# Antibody variants against a bacterial glutaredoxin

The target is a glutaredoxin from Pseudomonadota, one of a family of small thiol-disulfide exchange proteins. The site spans two helices, the loop following the first, and nearby strand and N-terminal residues.

Target sequence: MPPLTLYQRDDCHLCDQAVEVLAQTRAGDFESVFIDEDAALEAAYGERVPVLRDALGRELDWPFDRTCVRAWLDAVES

Starting antibody Fv: VH: EVQLVQSGAEVKKPGESLKISCKGSGYTYTNLLIGWVRQMPGKGLEWMGIIAMGKNFKRYSPSFQGQVTISADKSITTAYLQWSSLKASDTAMYYCARDTHLQPYLYWGQGTLVTVSS VL: DIVMTQTPLSSPVTLGQPASISCRSSQSLVDEKGYKYLSWLQQRPGQPPRLLIYDASKRNSGVPDRFSGSGAGTDFTLKISRVEAEDVGVYYCMQSFTLTDTFGGGTKVEIK

Backbone model:
């Protein structure tokens, strides 16, 4: 299963809070993608970080807590 | 298939340092949330702490804060548990474990037996 | 830290008979949306622990259906409907409600 992606910046307090939420959620592995120095990522996520994205392309914008992430993950029922 | 492979058994004397490892494999290169668990001989499981590889995020159990160091090297997907000065009471089996897909502790390493005696 | 209390400490059982293990927490393990942060682990002799049940009642893949979990709030139960020789080992409950996980003290299941 491909992991979740967390779009973030270096030296970002909210992004560090998002990592703590992911650990609390027991969401499993995630990929950290730092948008710093990437013009396309800055354009897409620069005002939105931290942002979660799953393998299906669904995104969850900050703020989110454990129950929000859990519900978002569970919504993938087909 | 995900695997956690731990470093081999250790026989040490009190006062010596030690660093044991837990290497993840069998998936694409991602951040891992790796927890460490102690099991003293004949005793139950004790959670020691957790680390997210590639981030400055880690948490210790209050019982282990200041007693051990948890660290990681993301480039080789390896977490570490480290003592600066071992005690006889550190004799135990040490496991690493990780979550996936909302299943806490789904994957476990094989364990590293640490024996500290004169 | 959340204290987890398991009973009994030892459960000698006749082959084919049921076993029941209780786990109580010092605070609720259920969040405002009803998610239950309680897991059950099995440790067979000489092996690492293995996840049996998560979310209080959901069986991990490959776990036989003779294992079932139930409970809410602070009171949770693991049942083995018919104990088999391969079920010998120590069973632990574990809370993941807080980031500082805690385990119950363990229950040894053995064949008498």
């Amino acid at each position: 299963m491909p992991p979740l992606t967390l779009y973030q910046r270096d030296d970002c307090h909210l992004c560090d809070q998002a990592v703590e939420v992911l650990a609390q959620t027991r969401a499993g592995d995630f990929e950290s993608v730092f948008i710093d120095e990437d013009a396309a990522l800055e354009a897409a996520y620069g005002e939105r970080v931290p942002v979660l994205r799953d393998a299906l392309g669904r995104e969850l914008d900050w703020p989110f807590d454990r129950t929000c992430v859990r519900a978002w993950l569970d919504a993938v029922e087909s | 298939e995900v695997q956690l492979v731990q470093s081999g058994a250790e026989v040490k004397k009190p006062g010596e340092s030690l660093k044991i490892s837990c290497k993840g494999s069998g998936y694409t290169y991602t951040n891992l949330l790796i927890g460490w668990v102690r099991q003293m001989p004949g005793k139950g499981l004790e959670w020691m702490g957790i680390i997210a590889m590639g981030k400055n995020f880690k948490r210790y159990s209050p019982s282990f804060q200041g007693q051990v160091t948890i660290s990681a090297d993301k480039s080789i997907t390896t977490a570490y548990l480290q003592w600066s000065s071992l005690k006889a009471s550190d004799t135990a089996m040490y496991y690493c474990a990780r979550d996936t897909h909302l299943q806490p502790y789904l994957y476990w390493g094989q364990g590293t037996l640490v024996t500290v005696s004169s | 830290d959340i204290v987890m209390t398991q009973t009994p400490l030892s459960s000698p059982v006749t082959l084919g008979q049921p076993a029941s293990i209780s786990c109580r927490s010092s605070q609720s393990l259920v969040d405002e949306k009803g998610y239950k942060y309680l897991s059950w682990l099995q440790q067979r002799p000489g092996q690492p622990p293995r996840l049996l049940i998560y979310d209080a009642s959901k069986r991990n893949s490959g776990v036989p259906d003779r294992f079932s979990g139930s409970g809410a709030g602070t009171d949770f139960t693991l049942k083995i409907s018919r104990v088999e020789a391969e079920d010998v080992g120590v069973y632990y409950c574990m809370q993941s409600f807080t980031l500082t996980d805690t385990f119950g003290g363990g229950t040894k299941v053995e064949i008498k």

All structures here are computed models, and the binding outcomes are predictions drawn from them, not measurements. Binder residues carry H: (heavy chain) or L: (light chain) and are numbered sequentially along each chain; target residues have no prefix. Each step is compared with the parent, the best design so far, and its mutations carry forward only if the variant ranks higher.

1. The mutation H:p.His101Arg replaces a CDR-H3 histidine that rests against the target's Met1. The predicted verdict is stabilizing for binding, and this variant becomes the parent. Arginine keeps Met1, reaches Leu4, Ala27 and Leu73, and hydrogen-bonds to the backbone of Pro2. Its length probably lets it cover nonpolar surface while its tip finds a polar partner.

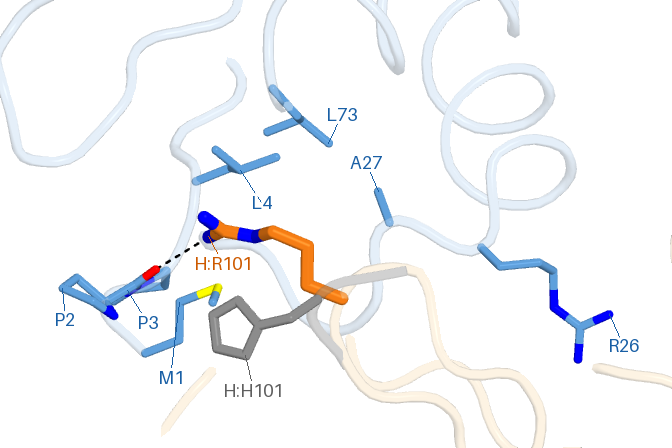
H:p.His101Arg near Met1, Pro2, Leu4, Ala27 and Leu73, with the old side chain gray, the new one orange and target residues blue. Each close-up shows one of several predicted models, with close polar atoms joined by dashes; the text counts only contacts that most of the models share.

2. H:p.Lys55Pro comes with H:p.Arg98Asn. The CDR-H2 lysine hydrogen-bonds to Gln8, pairs with Asp16 and touches Val19, while the CDR-H3 arginine forms a salt bridge with Asp29. Placed in the parent, these mutations shift predicted binding unfavorably. Proline keeps only Val19, and asparagine has no lasting contact. The lost charge pairing likely outweighs gains elsewhere, including a bridge from H:Arg101 to Glu77.

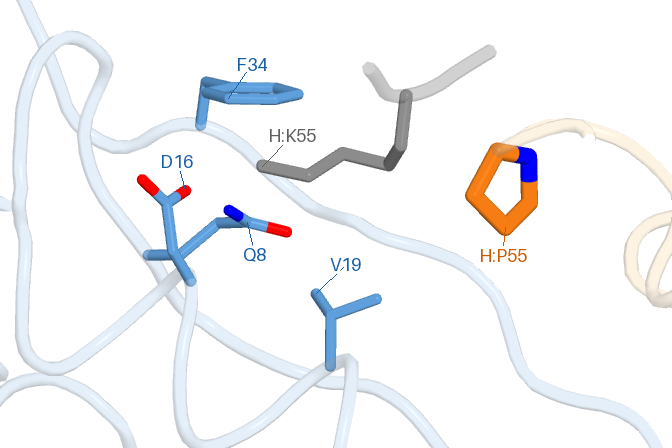
H:p.Lys55Pro with target residues Gln8, Asp16, Val19 and Phe34.

3. H:p.Leu33Asn and L:p.Lys33Thr alter a CDR-H1 leucine lying on Ala23 and a CDR-L1 lysine lying on Thr67. Under this pair, modelled binding is worse. Asparagine only grazes Gly28 and Asp29. Threonine contacts Thr67 and Arg70, but its neighbors L:Asp31 and L:Glu32 lose contacts with Thr67. Uncovering nonpolar Ala23, disturbing CDR-L1, or both may be responsible.

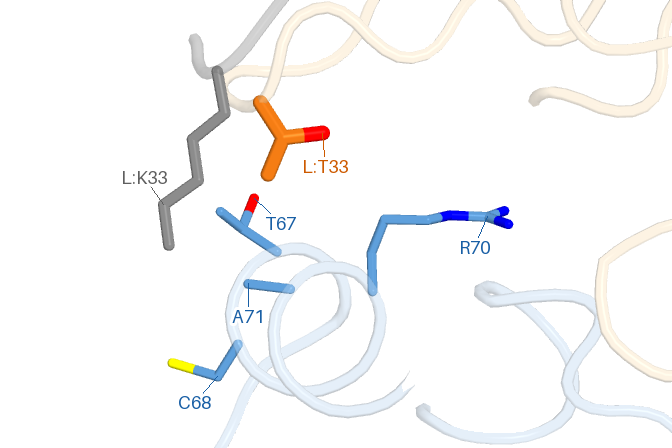
L:p.Lys33Thr beside target residues Thr67, Arg70 and Ala71.

4. This step combines L:p.Lys58Asn and L:p.Ser96Gln. The CDR-L2 lysine sits near the similarly charged Arg70; the CDR-L3 serine touches Arg26 and hydrogen-bonds through its backbone to Arg66. The combination is predicted to be a setback. Asparagine makes no steady contact, glutamine keeps only Arg26, and H:Leu102 loses its backbone bond to Arg26. The larger glutamine may unsettle the adjacent CDR-H3, outweighing any relief of repulsion.

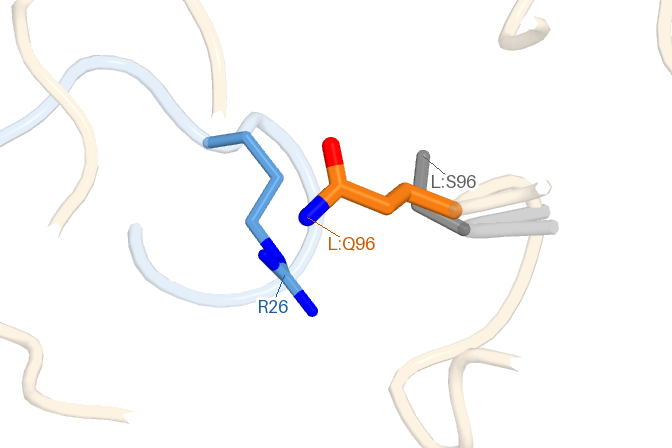
L:p.Ser96Gln next to the target's Arg26.

5. H:p.Arg98Tyr and H:p.Gln103Asp both fall in CDR-H3, where the arginine pairs with Asp29 and the glutamine brushes Arg26. If they are introduced, the computed verdict is severe impairment. The variant cannot be placed reliably on the target, so its contacts are unknown. Losing the Asp29 salt bridge is a plausible contributor, as in step 2, though neither step isolates it.

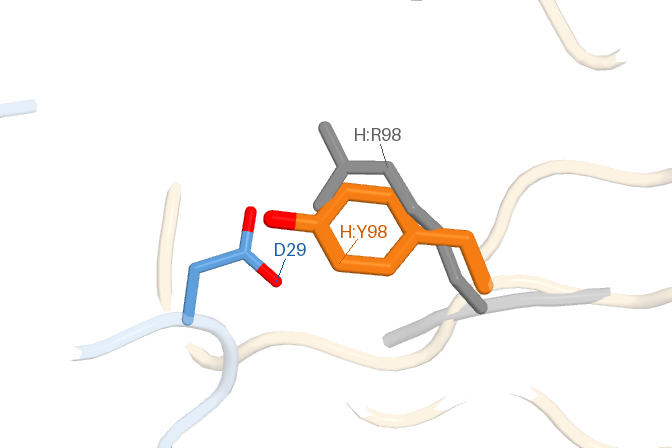
H:p.Arg98Tyr near the target's Asp29, with the variant laid onto the parent's pose.

6. H:p.Pro104Gln replaces a CDR-H3 proline that leans on Arg26. The resulting binder is expected to grip the target less firmly than the parent. Glutamine still touches Arg26, but H:Tyr29 leaves Pro3 and L:Glu32 loses its hydrogen bond to Thr67. Because proline restricts backbone motion, its value may lie in holding the loop's shape.

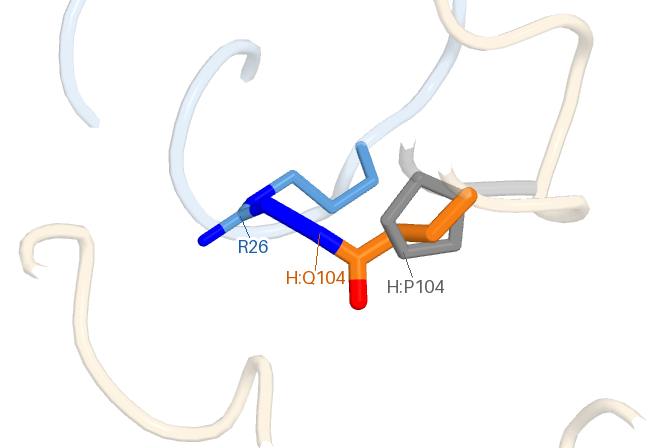
H:p.Pro104Gln beside the target's Arg26.

7. H:p.Asp99His changes a CDR-H3 aspartate salt-bridged to Arg26, and L:p.Lys33Tyr changes the lysine on Thr67. The predicted verdict is strongly destabilizing for binding. Histidine touches Arg26 without the bridge, while tyrosine lies along Arg70, Ala71 and Asp74 and hydrogen-bonds to Asp74. These added contacts apparently cannot offset the lost charge pair and other lost CDR-H3 contacts.

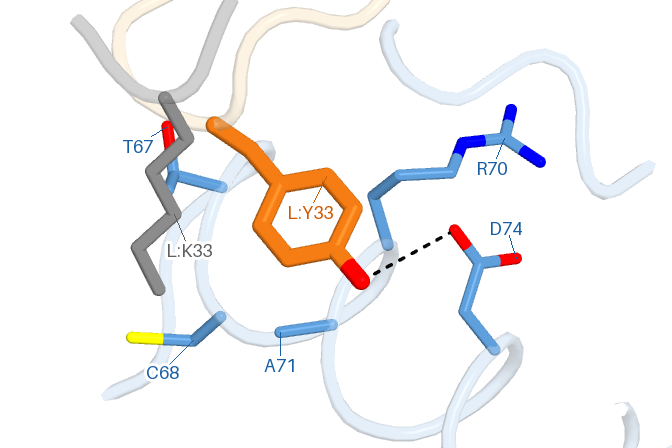
L:p.Lys33Tyr with target residues Thr67, Arg70, Ala71 and Asp74.

8. H:p.Leu102Trp enlarges a CDR-H3 residue that sits against Thr25, Arg70 and Leu73 and bonds backbone to backbone with Arg26. Placed in the parent, it leaves predicted binding about where it was, so leucine stays. Tryptophan preserves those contacts and adds packing against Arg26, but H:Arg101 loses Leu4 and H:Asn31 loses its backbone pairing with Phe30. Gains and losses seem to cancel.

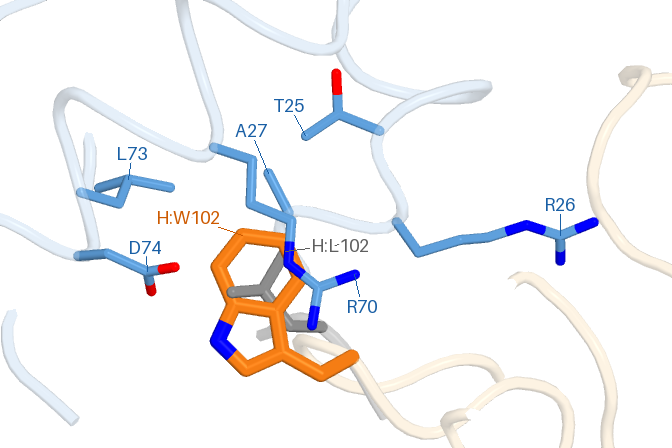
H:p.Leu102Trp among target residues Thr25, Arg26, Arg70 and Leu73.

9. H:p.Leu32Gln and H:p.Thr100Ala affect lightly engaged residues: the CDR-H1 leucine grazes Asp29, and the CDR-H3 threonine skims Arg26, Ala27 and Gly28. Under these mutations, computed binding is far better, and both enter the parent. Glutamine settles against Asp29, while alanine remains marginal. H:Lys55 trades its Asp16 bridge for a hydrogen bond to Ser32. A polar neighbor may suit Asp29, and alanine may ease crowding, but the contacts hardly explain so large a gain or show which mutation matters.

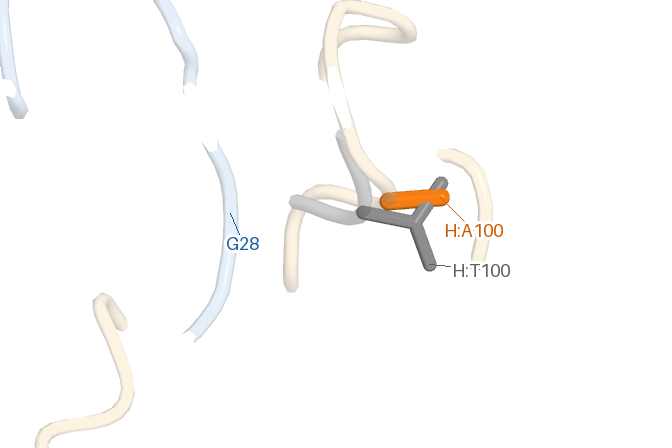
H:p.Thr100Ala near the target's Gly28.

10. H:p.Asp99Glu and L:p.Lys58Arg preserve charge at the aspartate paired with Arg26 and the lysine near Arg70. The models make this a large setback. Glutamate still bridges to Arg26, the new arginine has no stable contact, and H:Pro104, H:Thr30 and L:Leu99 lose Arg26, Pro3 and Glu20, respectively. The longer acid may force its surroundings to shift, although the light-chain mutation could also contribute.

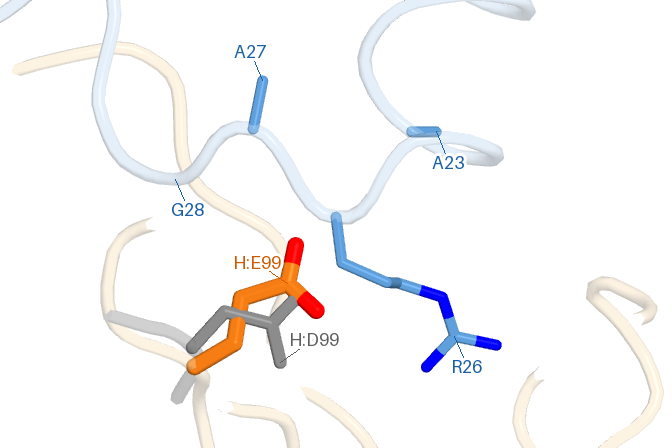
H:p.Asp99Glu with target residues Ala23, Arg26, Ala27 and Gly28.

11. H:p.Tyr29Val shrinks a CDR-H1 residue that rests on Glu31. If it is introduced, the predicted verdict is essentially no change, and the parent keeps tyrosine. Valine contacts Pro3, Asp29 and Phe30 instead, which suggests that the two packing arrangements are worth about the same.

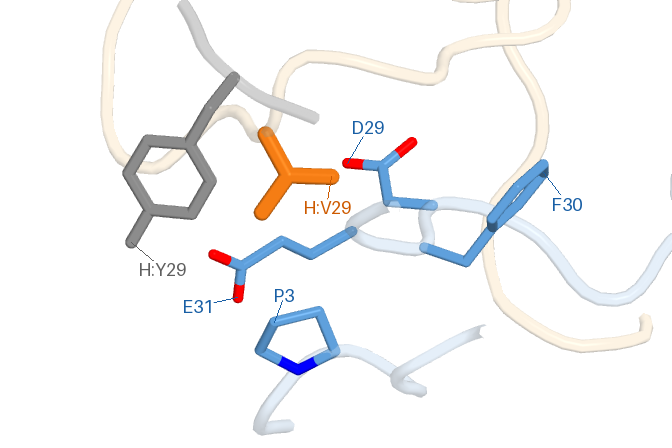
H:p.Tyr29Val near Pro3, Asp29, Phe30 and Glu31, with the parent laid onto the variant's pose.

12. H:p.Asn31Gly accompanies L:p.Asp101Asn. The CDR-H1 asparagine lies against Phe30 and hydrogen-bonds to its backbone and to Ser32; the CDR-L3 aspartate pairs with Arg26. This binder is predicted to grip less firmly than the parent. Glycine retains only the backbone pairing with Phe30, and a hydrogen bond replaces the salt bridge to Arg26. Either loss of polar interaction could explain the decline.

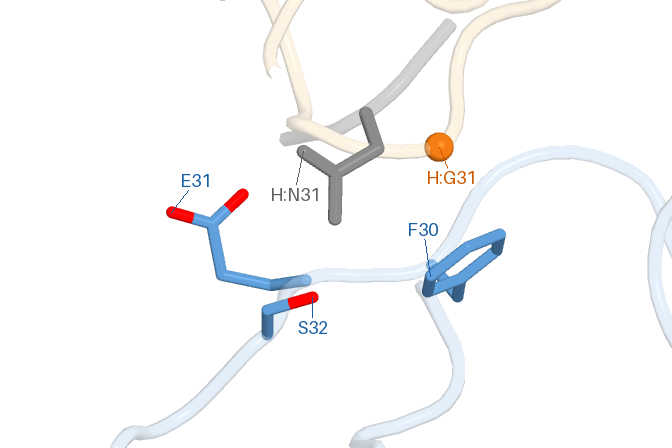
H:p.Asn31Gly alongside target residues Phe30, Glu31 and Ser32.

13. H:p.Phe57Tyr adds a hydroxyl to the CDR-H2 ring covering Val19, Glu20 and Ala23 on the first helix. The computed verdict is destabilizing for binding. Tyrosine covers the same residues, while H:Lys55 loses its bond to Ser32. The hydroxyl may be awkward to bury here, but the contacts offer little explanation.

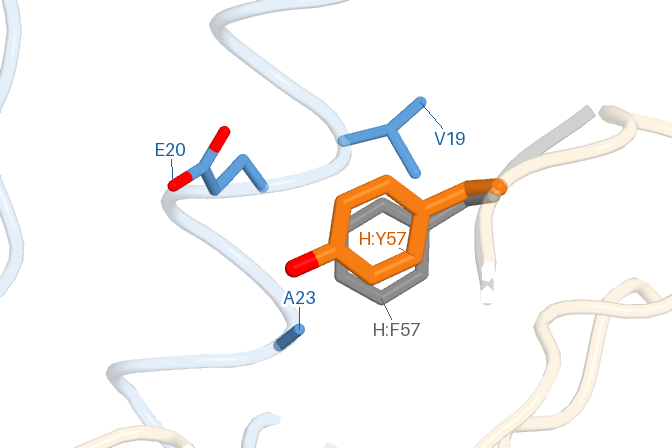
H:p.Phe57Tyr against target residues Val19, Glu20 and Ala23.

14. L:p.Asp101Tyr changes only the light-chain aspartate paired with Arg26. Placed in the parent, it shifts predicted binding sharply for the worse. Tyrosine touches and hydrogen-bonds to Arg26, but the salt bridge is gone, as is the one from H:Asp99. Together with step 12, this suggests that a neutral hydrogen bond cannot replace the charge, and that bulk adds further disruption.

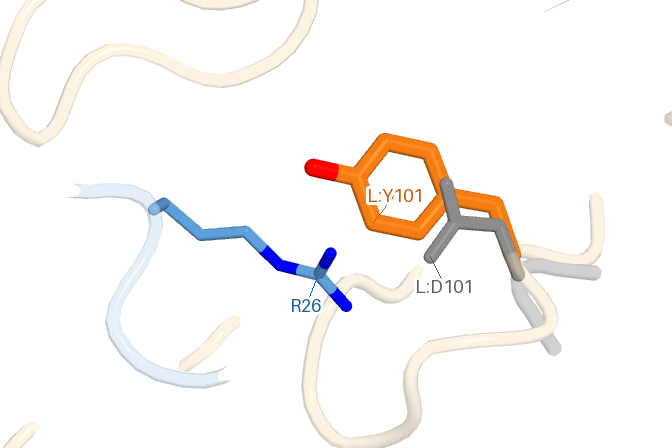
L:p.Asp101Tyr beside the target's Arg26.

15. H:p.Ala52Val in CDR-H2 and L:p.Asn60Val in CDR-L2 replace residues with no persistent target contact. Under this pair, modelled binding is better, and both pass into the parent. H:Val52 now meets Phe30, whereas L:Val60 stays out of steady contact. Filling a small nonpolar gap is a plausible reason, though an indirect contribution from L:Val60 cannot be excluded.

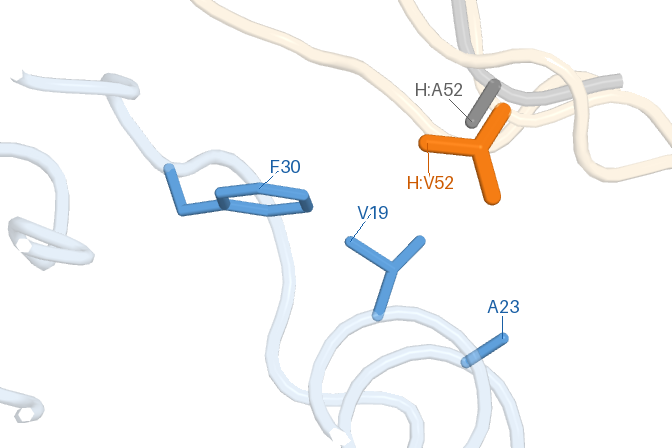
H:p.Ala52Val with target residues Val19, Ala23 and Phe30.

16. H:p.Asn31Leu replaces the asparagine bonded to Phe30 and Ser32, while L:p.Asp31Tyr replaces a CDR-L1 aspartate touching Thr67. The pair is expected to be a major setback. Leucine keeps the backbone pairing and touches Phe30 and Ser32, but its side chain cannot hydrogen-bond. Tyrosine moves to Arg66, and H:Val52 loses Phe30. Covering the strand's polar groups without satisfying them may be part of the cost.

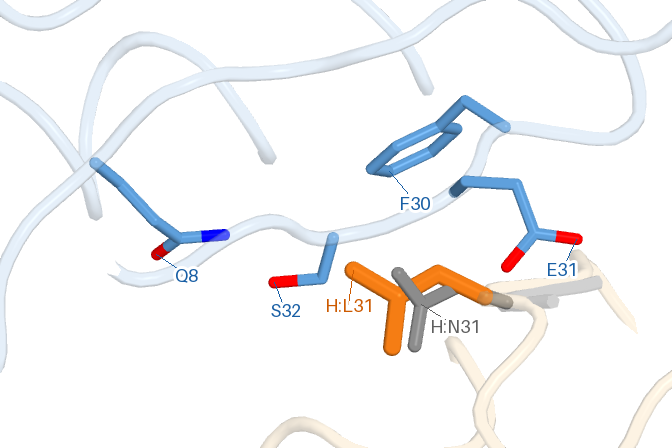
H:p.Asn31Leu near target residues Gln8, Phe30, Glu31 and Ser32.

17. H:p.Val52Lys alters the valine on Phe30, and L:p.Asp31Tyr again alters the aspartate on Thr67. If both are introduced, the predicted verdict is heavy impairment. Lysine still reaches Phe30 and tyrosine touches Arg66 and Thr67, but H:Leu33 loses Ala23 and H:Lys55 loses its bond to Gln8. A long, charged side chain probably fits this nonpolar spot poorly. However, the tyrosine shared with step 16 could be harmful in both.

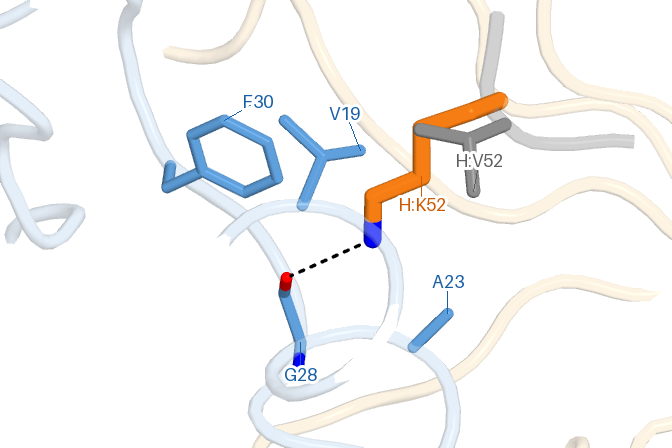
H:p.Val52Lys among target residues Val19, Ala23, Gly28 and Phe30.

18. L:p.Glu32His replaces a CDR-L1 glutamate close to the likewise negative Asp65. It yields a binder predicted to grip about as firmly as the parent, and is not retained. Histidine rests on Thr67, and the backbone of L:Ser96 gains a bond to Arg66. The original repulsion is probably mild, perhaps because water screens it.

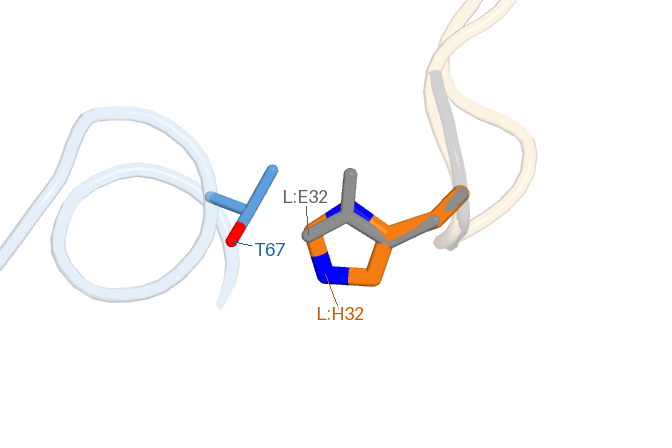
L:p.Glu32His next to the target's Thr67.

The best design overall comes from step 15 and carries H:p.Leu32Gln, H:p.Ala52Val, H:p.Thr100Ala, H:p.His101Arg and L:p.Asn60Val. Its predicted binding is far better than that of the starting antibody, and its interface is modelled with confidence.

Final sequence: VH: EVQLVQSGAEVKKPGESLKISCKGSGYTYTNQLIGWVRQMPGKGLEWMGIIVMGKNFKRYSPSFQGQVTISADKSITTAYLQWSSLKASDTAMYYCARDARLQPYLYWGQGTLVTVSS VL: DIVMTQTPLSSPVTLGQPASISCRSSQSLVDEKGYKYLSWLQQRPGQPPRLLIYDASKRVSGVPDRFSGSGAGTDFTLKISRVEAEDVGVYYCMQSFTLTDTFGGGTKVEIK

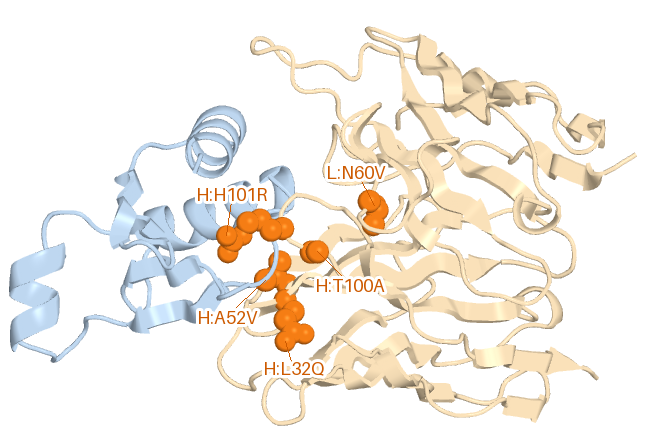
The whole final complex, with the target pale blue, the binder pale orange and side chains that differ from the start as orange spheres.

The predictions favor a binder that surrounds the target's Arg26 with short acids at H:Asp99 and L:Asp101, supported by H:Pro104 and the backbone of H:Leu102. They also favor a long arginine at H:101 to reach the N-terminal region, a positive H:Arg98 opposite Asp29, and a hydrogen-bonding H:Asn31 along the strand at Phe30 and Ser32.

The patch formed by Val19, Ala23 and Phe30 appears to suit the nonpolar H:Leu33, H:Val52 and H:Phe57. The evidence for H:Val52 is shared with L:Val60, just as H:Gln32 and H:Ala100 are supported only as a pair. Valine at H:29, tryptophan at H:102 and histidine at L:32 are tolerated without predicted benefit.

Although much of the evidence comes from paired mutations, the models argue against neutralizing or lengthening the acids around Arg26, removing the charged partner of Asp29, stripping hydrogen bonds from the strand, or putting polar groups on the nonpolar patch. Extra contacts elsewhere are not expected to make up for these losses.